# A helical minibinder on a viral superoxide dismutase

The surface covered by the binder was a patch of β-sheet and its neighbouring loops, where exposed hydrophobic side chains lay among polar and charged ones. It belonged to the putative Cu-Zn superoxide dismutase of Autographa californica nuclear polyhedrosis virus. All structures and outcomes here came from computational prediction and assessment of the interface, not from measurement.

Target sequence: MKAICIISGDVHGKIYFQQESANQPLKISGYLLNLPRGLHGFHVHEYGDTSNGCTSAGEHFNPTNEDHGAPDAEIRHVGDLGNIKSAGYNSLTEVNMMDNVMSLYGPHNIIGRSLVVHTDKDDLGLTDHPLSKTTGNSGGRLGCGIIAICK

Starting 72-residue binder: QHSPSLDMLFEMAKQLLIMAIYIDEGDHKAKRKIKSAWKIVAKAARKKAKELGMEEDYAEFLETVEKIGKLL

Predicted starting complex, target first:
């Protein structure tokens, strides 16, 4: 199955999702433009709703009611993809990752939800900051898009 | 070193990719025109970098321009 997310806002991009079957890893690939230098939180949010920009996307997609964590952590939100790294505004940010928790099938299905790129680094749930276990202290939302089935 | 003209040509290449992101996937005529514009920008960037002796200074930007072309 294939899906696409067109990221828009302060940043622009195309993110592709590909999964051969429910029992295989999800491949996440694509690119972003206009991302400031550094690490940026990168998460699937609960609602595919851009009616109020990226605010209407809601919180991290968390059907399992876990704390926020790194993508390789035992305890994480289904939507927790950690960070993407930009070399700055004048660079193309390439995305290439695999995930074993989120899916295009079943109860962890991300179709119809949103992908959000954050202003700040995701601390991966590893700090004593009050927001570490909820948002990873990733700050605001630079861009987002709805994850939709594609050809 | 820094060249305003090379910075502008890189910005133009980036904007062509942004346009392509928002163009309908089936609009092959628009996509071909964007690719043709990219060819002009990429050629001008390589030529200007060579004329200014800045090919090494702008190696990363020139590489990014080529990567953009592959996405178009």
């Amino acid at each position: 199955m294939k899906a696409i997310c067109i990221i828009s806002g302060d940043v622009h991009g195309k993110i592709y999702f590909q999964q051969e079957s429910a029992n295989q890893p999800l491949k996440i690939s694509g690119y972003l433009l206009n991302l400031p230098r550094g690490l940026h939180g990168f998460h699937v949010h609960e609602y595919g709703d851009t009616s109020n920009g990226c605010t209407s996307a809601g919180e991290h997609f968390n059907p399992t009611n876990e704390d926020h964590g790194a993508p390789d952590a035992e305890i994480r939100h289904v939507g927790d993809l950690g960070n993407i790294k930009s070399a700055g505004y004048n660079s193309l940010t390439e995305v290439n990752m695999m995930d074993n928790v989120m899916s295009l099938y079943g109860p962890h299905n991300i179709i119809g939800r949103s992908l959000v790129v954050h202003t700040d680094k995701d601390d991966l749930g590893l700090t004593d900051h009050p927001l570490s276990k909820t948002t990873g202290n990733s700050g605001g939302r630079l861009g987002c898009g709805i994850i939709a089935i594609c050809k | 070193q820094h060249s305003p003209s090379l910075d502008m040509l890189f910005e133009m290449a980036k904007q062509l990719l942004i346009m392509a992101i928002y163009i309908d996937e089936g609009d092959h005529k628009a996509k071909r025109k964007i690719k043709s514009a990219w060819k002009i920008v990429a050629k001008a960037a390589r030529k200007k970098a060579k004329e200014l002796g800045m090919e090494e200074d702008y190696a990363e930007f020139l590489e990014t321009v080529e990567k953009i072309g592959k996405l178009l």

The binder's first helix laid Leu17, Ile18, Ile21 and Tyr22 across the sheet, while its third helix reached the target's Asn90, Leu92 and Glu94. Each trial modified the current lead, meaning the best design so far, and substitutions were kept only when the trial improved on it.

## The first helix and the sheet

Trial 1, K14M/Y22F/F61M, was predicted to be severely damaging. Binder Met14 still touched target Leu33 but lacked the lysine's hydrogen bond to Asn34. Phe22, with no hydroxyl, lost the bond to target His12, and Met61 let go of target Asn90. The missing polar contacts may have mattered, but no single substitution could be blamed.

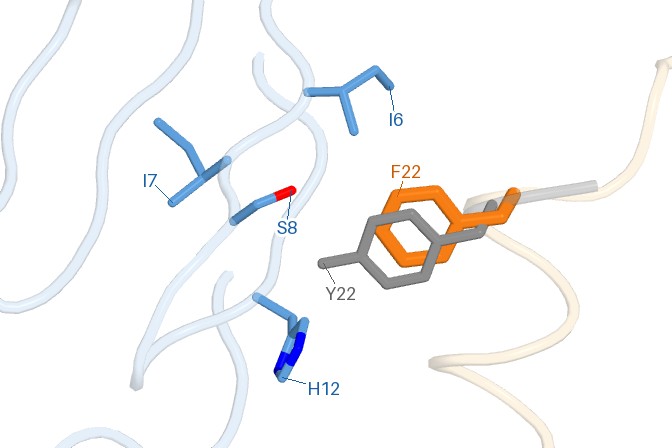
Y22F is shown with the old side chain in gray, the new one in orange, and target Ile6, Ile7, Ser8 and His12 in blue. Each close-up shows one of several predicted models, with close polar atoms joined by dashes; the text counts only contacts that most of the models share.

F10H/K14F/I21D, in trial 2, also came out as strongly damaging in the prediction. Binder Ile21 had nestled among target His12, Gly13, Lys14 and Tyr31. Aspartate there made hydrogen bonds and a salt bridge to target Lys14, and His10 bonded to the backbone of target Asn90. However, binder Glu25 lost its own bridge to that lysine, and positions 14 and 22 lost hydrogen bonds. The new polar contacts perhaps failed to repay these losses and the cost of stripping water from a charge.

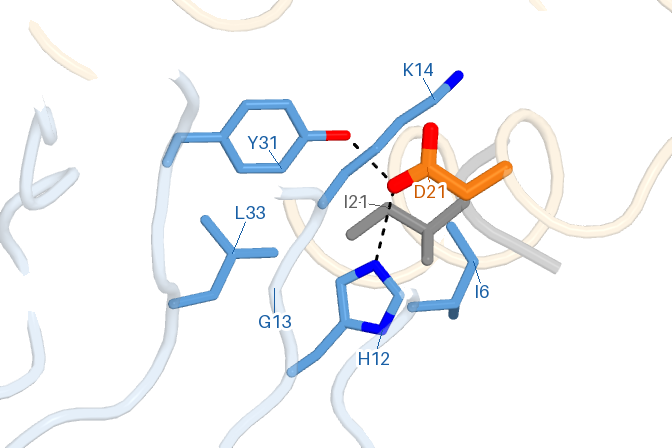
I21D is shown among target His12, Gly13, Lys14 and Tyr31.

Trial 3 made Y22L alone, which was predicted to be damaging. The tyrosine had rested against target Ile6, Ser8 and His12 and hydrogen-bonded to the histidine, whereas leucine only grazed Ser8. A shorter, purely aliphatic side chain seemed a poor match for this partly polar spot.

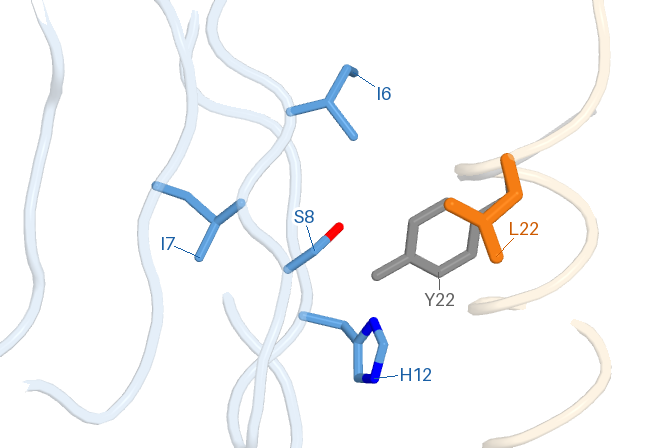
Y22L is shown beside target Ile6, Ile7, Ser8 and His12.

For trial 4, I18H/I21W/Y22Q/E25Y, the predicted effect was very damaging. The binder could not be placed reliably, so its new contacts were unknown. Replacing both sheet-facing isoleucines, the tyrosine and the salt-bridging glutamate probably disturbed too much of the interface at once.

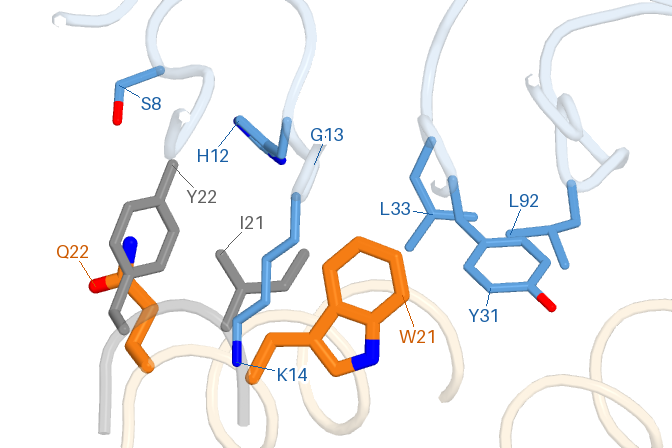
I21W and Y22Q are shown near target Ser8, His12, Lys14 and Tyr31.

## The interface edges and the helix behind them

In trial 5, S5E/Y22H/F61P was predicted to be advantageous, and it became the current lead. Binder His22 kept the hydrogen bond to target His12 while giving up the tyrosine's packing. Pro61 touched target Asn90 as phenylalanine had, and position 5 made no stable contact before or after. These contacts did not explain the gain.

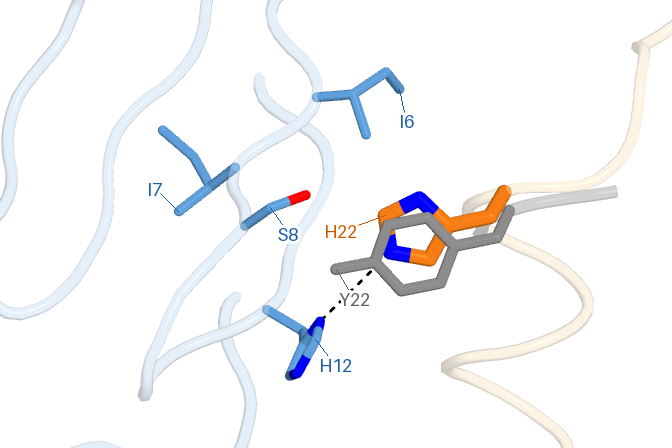
Y22H is shown facing target Ile6, Ile7, Ser8 and His12.

A45F, the only substitution in trial 6, was likewise computed to be advantageous and was carried forward. Neither alanine nor phenylalanine engaged the target from this site in the second helix, but binder Ile21 regained a contact with target His12 lost in the previous trial. The larger side chain may have acted indirectly, by adjusting how the helices packed together.

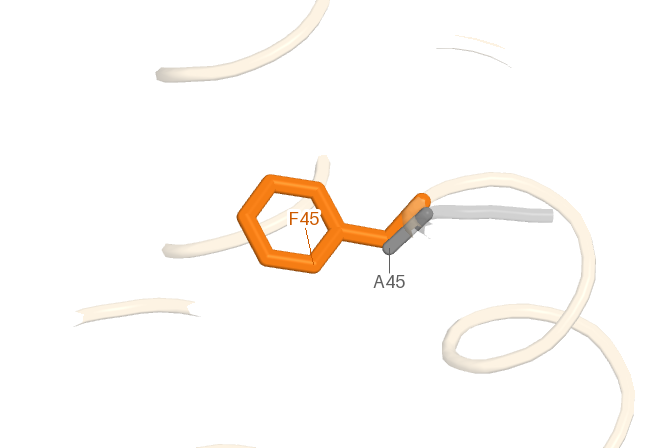
A45F is shown with no target residue close enough to be drawn.

## The hydrophobic centre and its neighbours

Trial 7 brought L17E/H22Y/E25K/P61F, a combination predicted to be highly damaging. Binder Leu17 had covered target Tyr31 and Leu33, but glutamate hardly reached Leu33. Reversing the charge at position 25 removed the salt bridge to target Lys14. Tyr22 added contacts and Phe61 still met target Asn90, yet these apparently could not offset the lost hydrophobic packing and charge pairing.

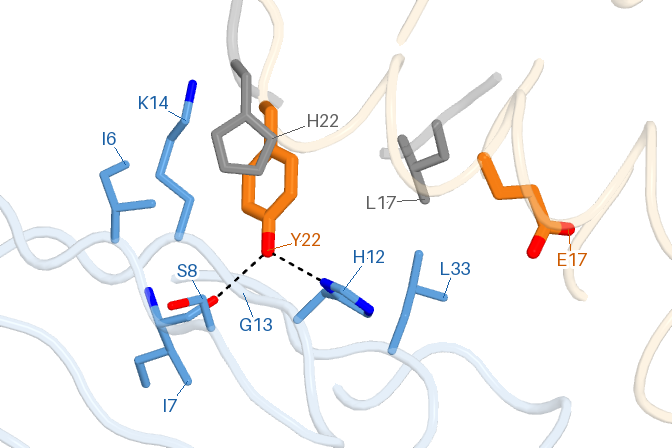
H22Y and L17E are shown near target Ile6, His12, Lys14 and Leu33, with the old binder laid onto the new pose.

H22Y/I23V/D57E/P61Q was predicted to be tolerated in trial 8, leaving the current lead in place. Tyr22 recovered its packing against target Ile6, Ser8 and His12, Gln61 stayed on target Asn90, and positions 23 and 57 had no lasting target contact. The broader contact at position 22 brought no net benefit in this combination.

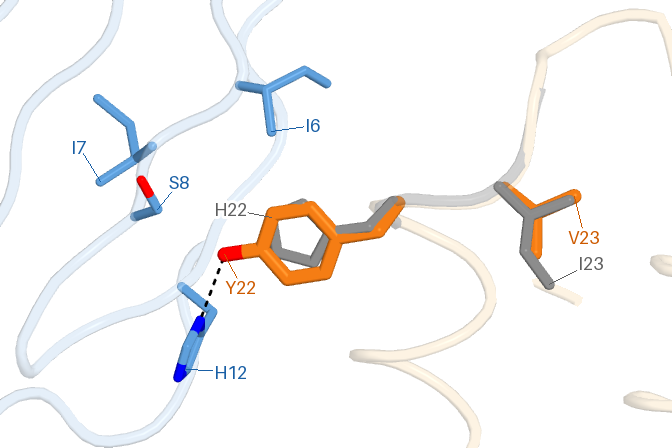
H22Y and I23V are shown with target Ile6, Ile7, Ser8 and His12.

The prediction for trial 9, F10V/K14E/I18S, was severely damaging. In the current lead, Phe10 touched target Asn90, Ile18 lay against target His12 and Leu33, and binder Lys14 bonded to target Asn34 and the Tyr89 backbone. No dependable binding arrangement emerged for the variant. Plausibly, the smaller residues covered too little surface, and glutamate could not replace lysine as a hydrogen-bond donor.

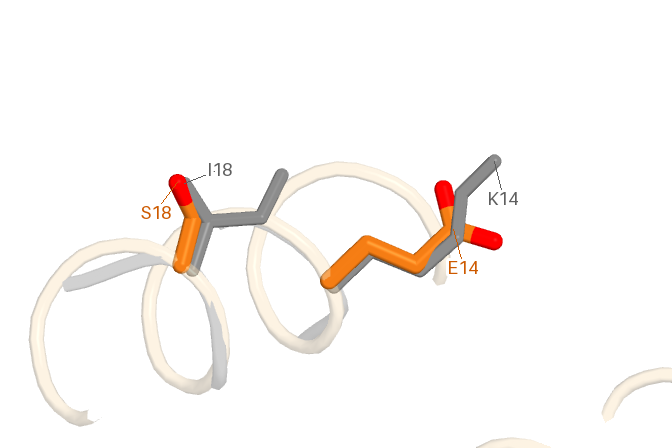
K14E and I18S are shown with the old binder laid onto the new pose and no target residue near enough to draw.

Trial 10, Q15K/H22Y/L52A/P61K, was modelled as tolerated, with no gain, and was not kept. Tyr22 again spread over the sheet and added a hydrogen bond to the backbone of target Ile7, while binder Ile21 lost contact with target Lys14. Lys61 rested on target Asn90, and positions 15 and 52 remained without a steady partner on the target.

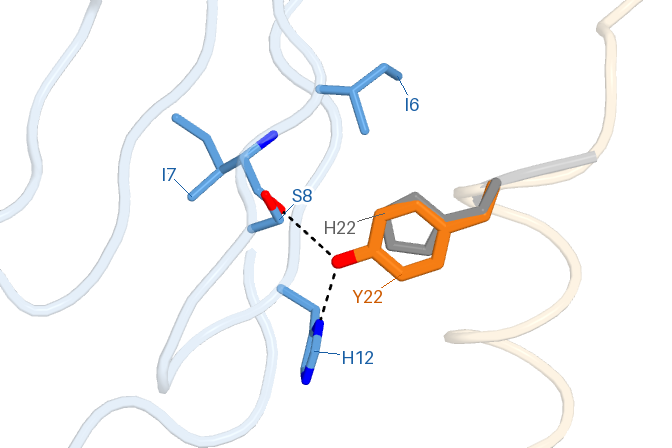
H22Y is shown next to target Ile6, Ile7, Ser8 and His12.

With L17Q/H22Y/A37T/P61F, trial 11 was predicted to be strongly damaging. Gln17 lost target Tyr31 and merely brushed Leu33, and binder Phe10 and Lys14 also shed contacts. Tyr22 and Phe61 made their familiar contacts, and Thr37 made none. Since H22Y had appeared in tolerated combinations, suspicion fell on the loss of leucine from a hydrophobic patch, although both polar replacements at position 17 had also come with P61F.

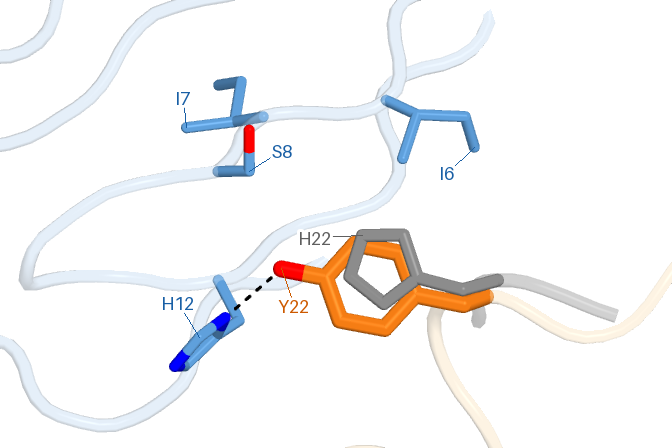
H22Y is shown against target Ile6, Ile7, Ser8 and His12.

## The Asn90 loop and the rim of the site

A20Y/E60N/P61T, in trial 12, was computed to be damaging. Binder Asn60 kept the hydrogen bond to target Ser91 but traded packing on Asn90 for a bond to its backbone. Thr61 only skimmed Asn90, and Tyr20 reached target Lys14 no better than alanine had. Looser packing on the loop, along with binder Lys14's lost bond to target Tyr89, may have been the cost.

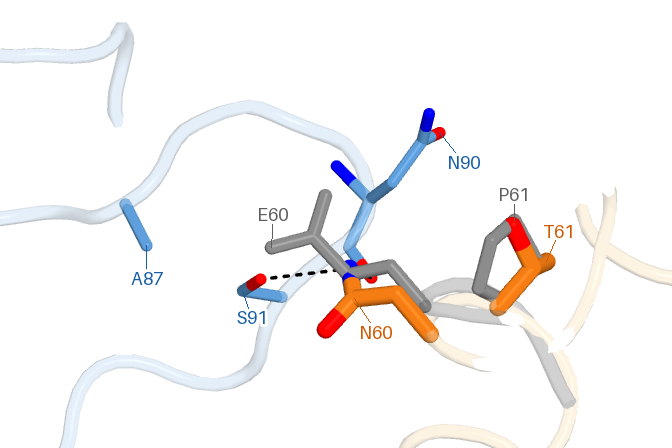
E60N and P61T are shown beside target Ala87, Asn90 and Ser91.

Trial 13 introduced I23A/I40K/A49M/P61Q, which was predicted to be advantageous and became the current lead. Gln61 lay against target Asn90 as proline had, and the other three positions made no stable target contact. Binder His22 picked up target Ser8, and Lys67 replaced Leu71 against target Leu92. These small shifts did not reveal the source of the gain.

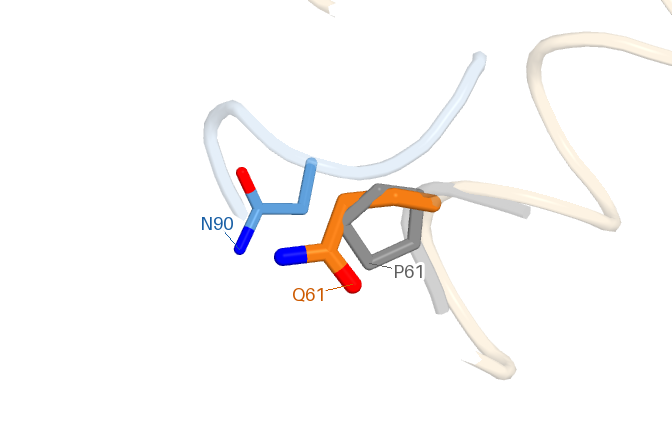
P61Q is shown with target Asn90.

In trial 14, H22D/D24S/A37T/Q61R was predicted to be tolerated, and the current lead stood. Asp22 gave up the histidine's contacts with target Ser8 and His12, Arg61 maintained contact with target Asn90, and Ser24 and Thr37 did not engage the target. The hydrogen bond from position 22 thus appeared dispensable, at least in this setting.

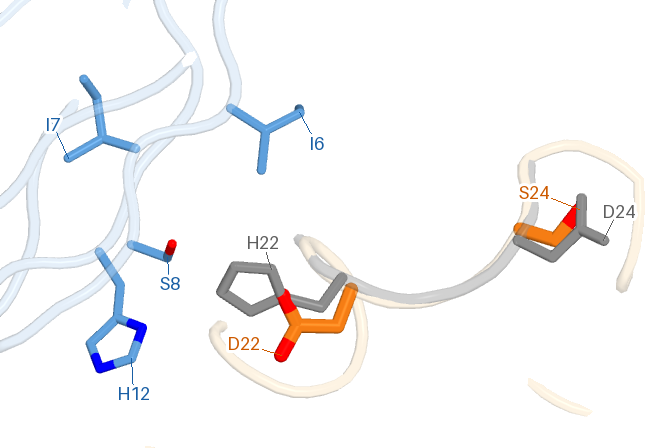
H22D and D24S are shown near target Ile6, Ile7, Ser8 and His12.

## The whole interface

The best design came from trial 13. It carried S5E/Y22H/I23A/I40K/A45F/A49M/F61Q and was predicted to be far better than the start, with a confidently modelled interface.

Final sequence: QHSPELDMLFEMAKQLLIMAIHADEGDHKAKRKIKSAWKKVAKAFRKKMKELGMEEDYAEQLETVEKIGKLL

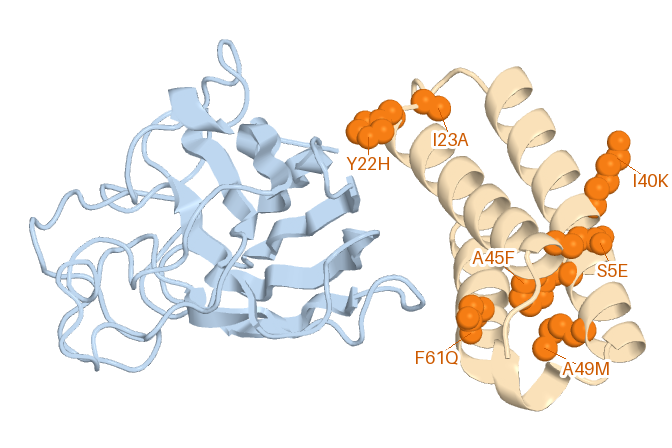
The final complex is shown with the target in pale blue, the binder in pale orange, and side chains that differ from the start as orange spheres.

The predictions favored a hydrophobic stripe of binder Leu17, Ile18 and Ile21 over target His12, Tyr31 and Leu33. Around it, they favored a hydrogen-bond donor, binder Lys14, facing target Asn34 and Tyr89, and an acid at position 25 facing target Lys14. Binder Phe10, Glu60, Gln61 and Thr64 held the Asn90 loop, while Lys67 paired with target Glu94. Positions 22 and 61 accepted several side chains, though leucine at 22 was unfavorable, and Phe45 helped from outside the interface.

Most of this evidence came from combined substitutions. Within that limit, the predictions argued against polar residues in the hydrophobic stripe, against removing or reversing the charges at binder positions 14 and 25, and against loosening the packing on the Asn90 loop.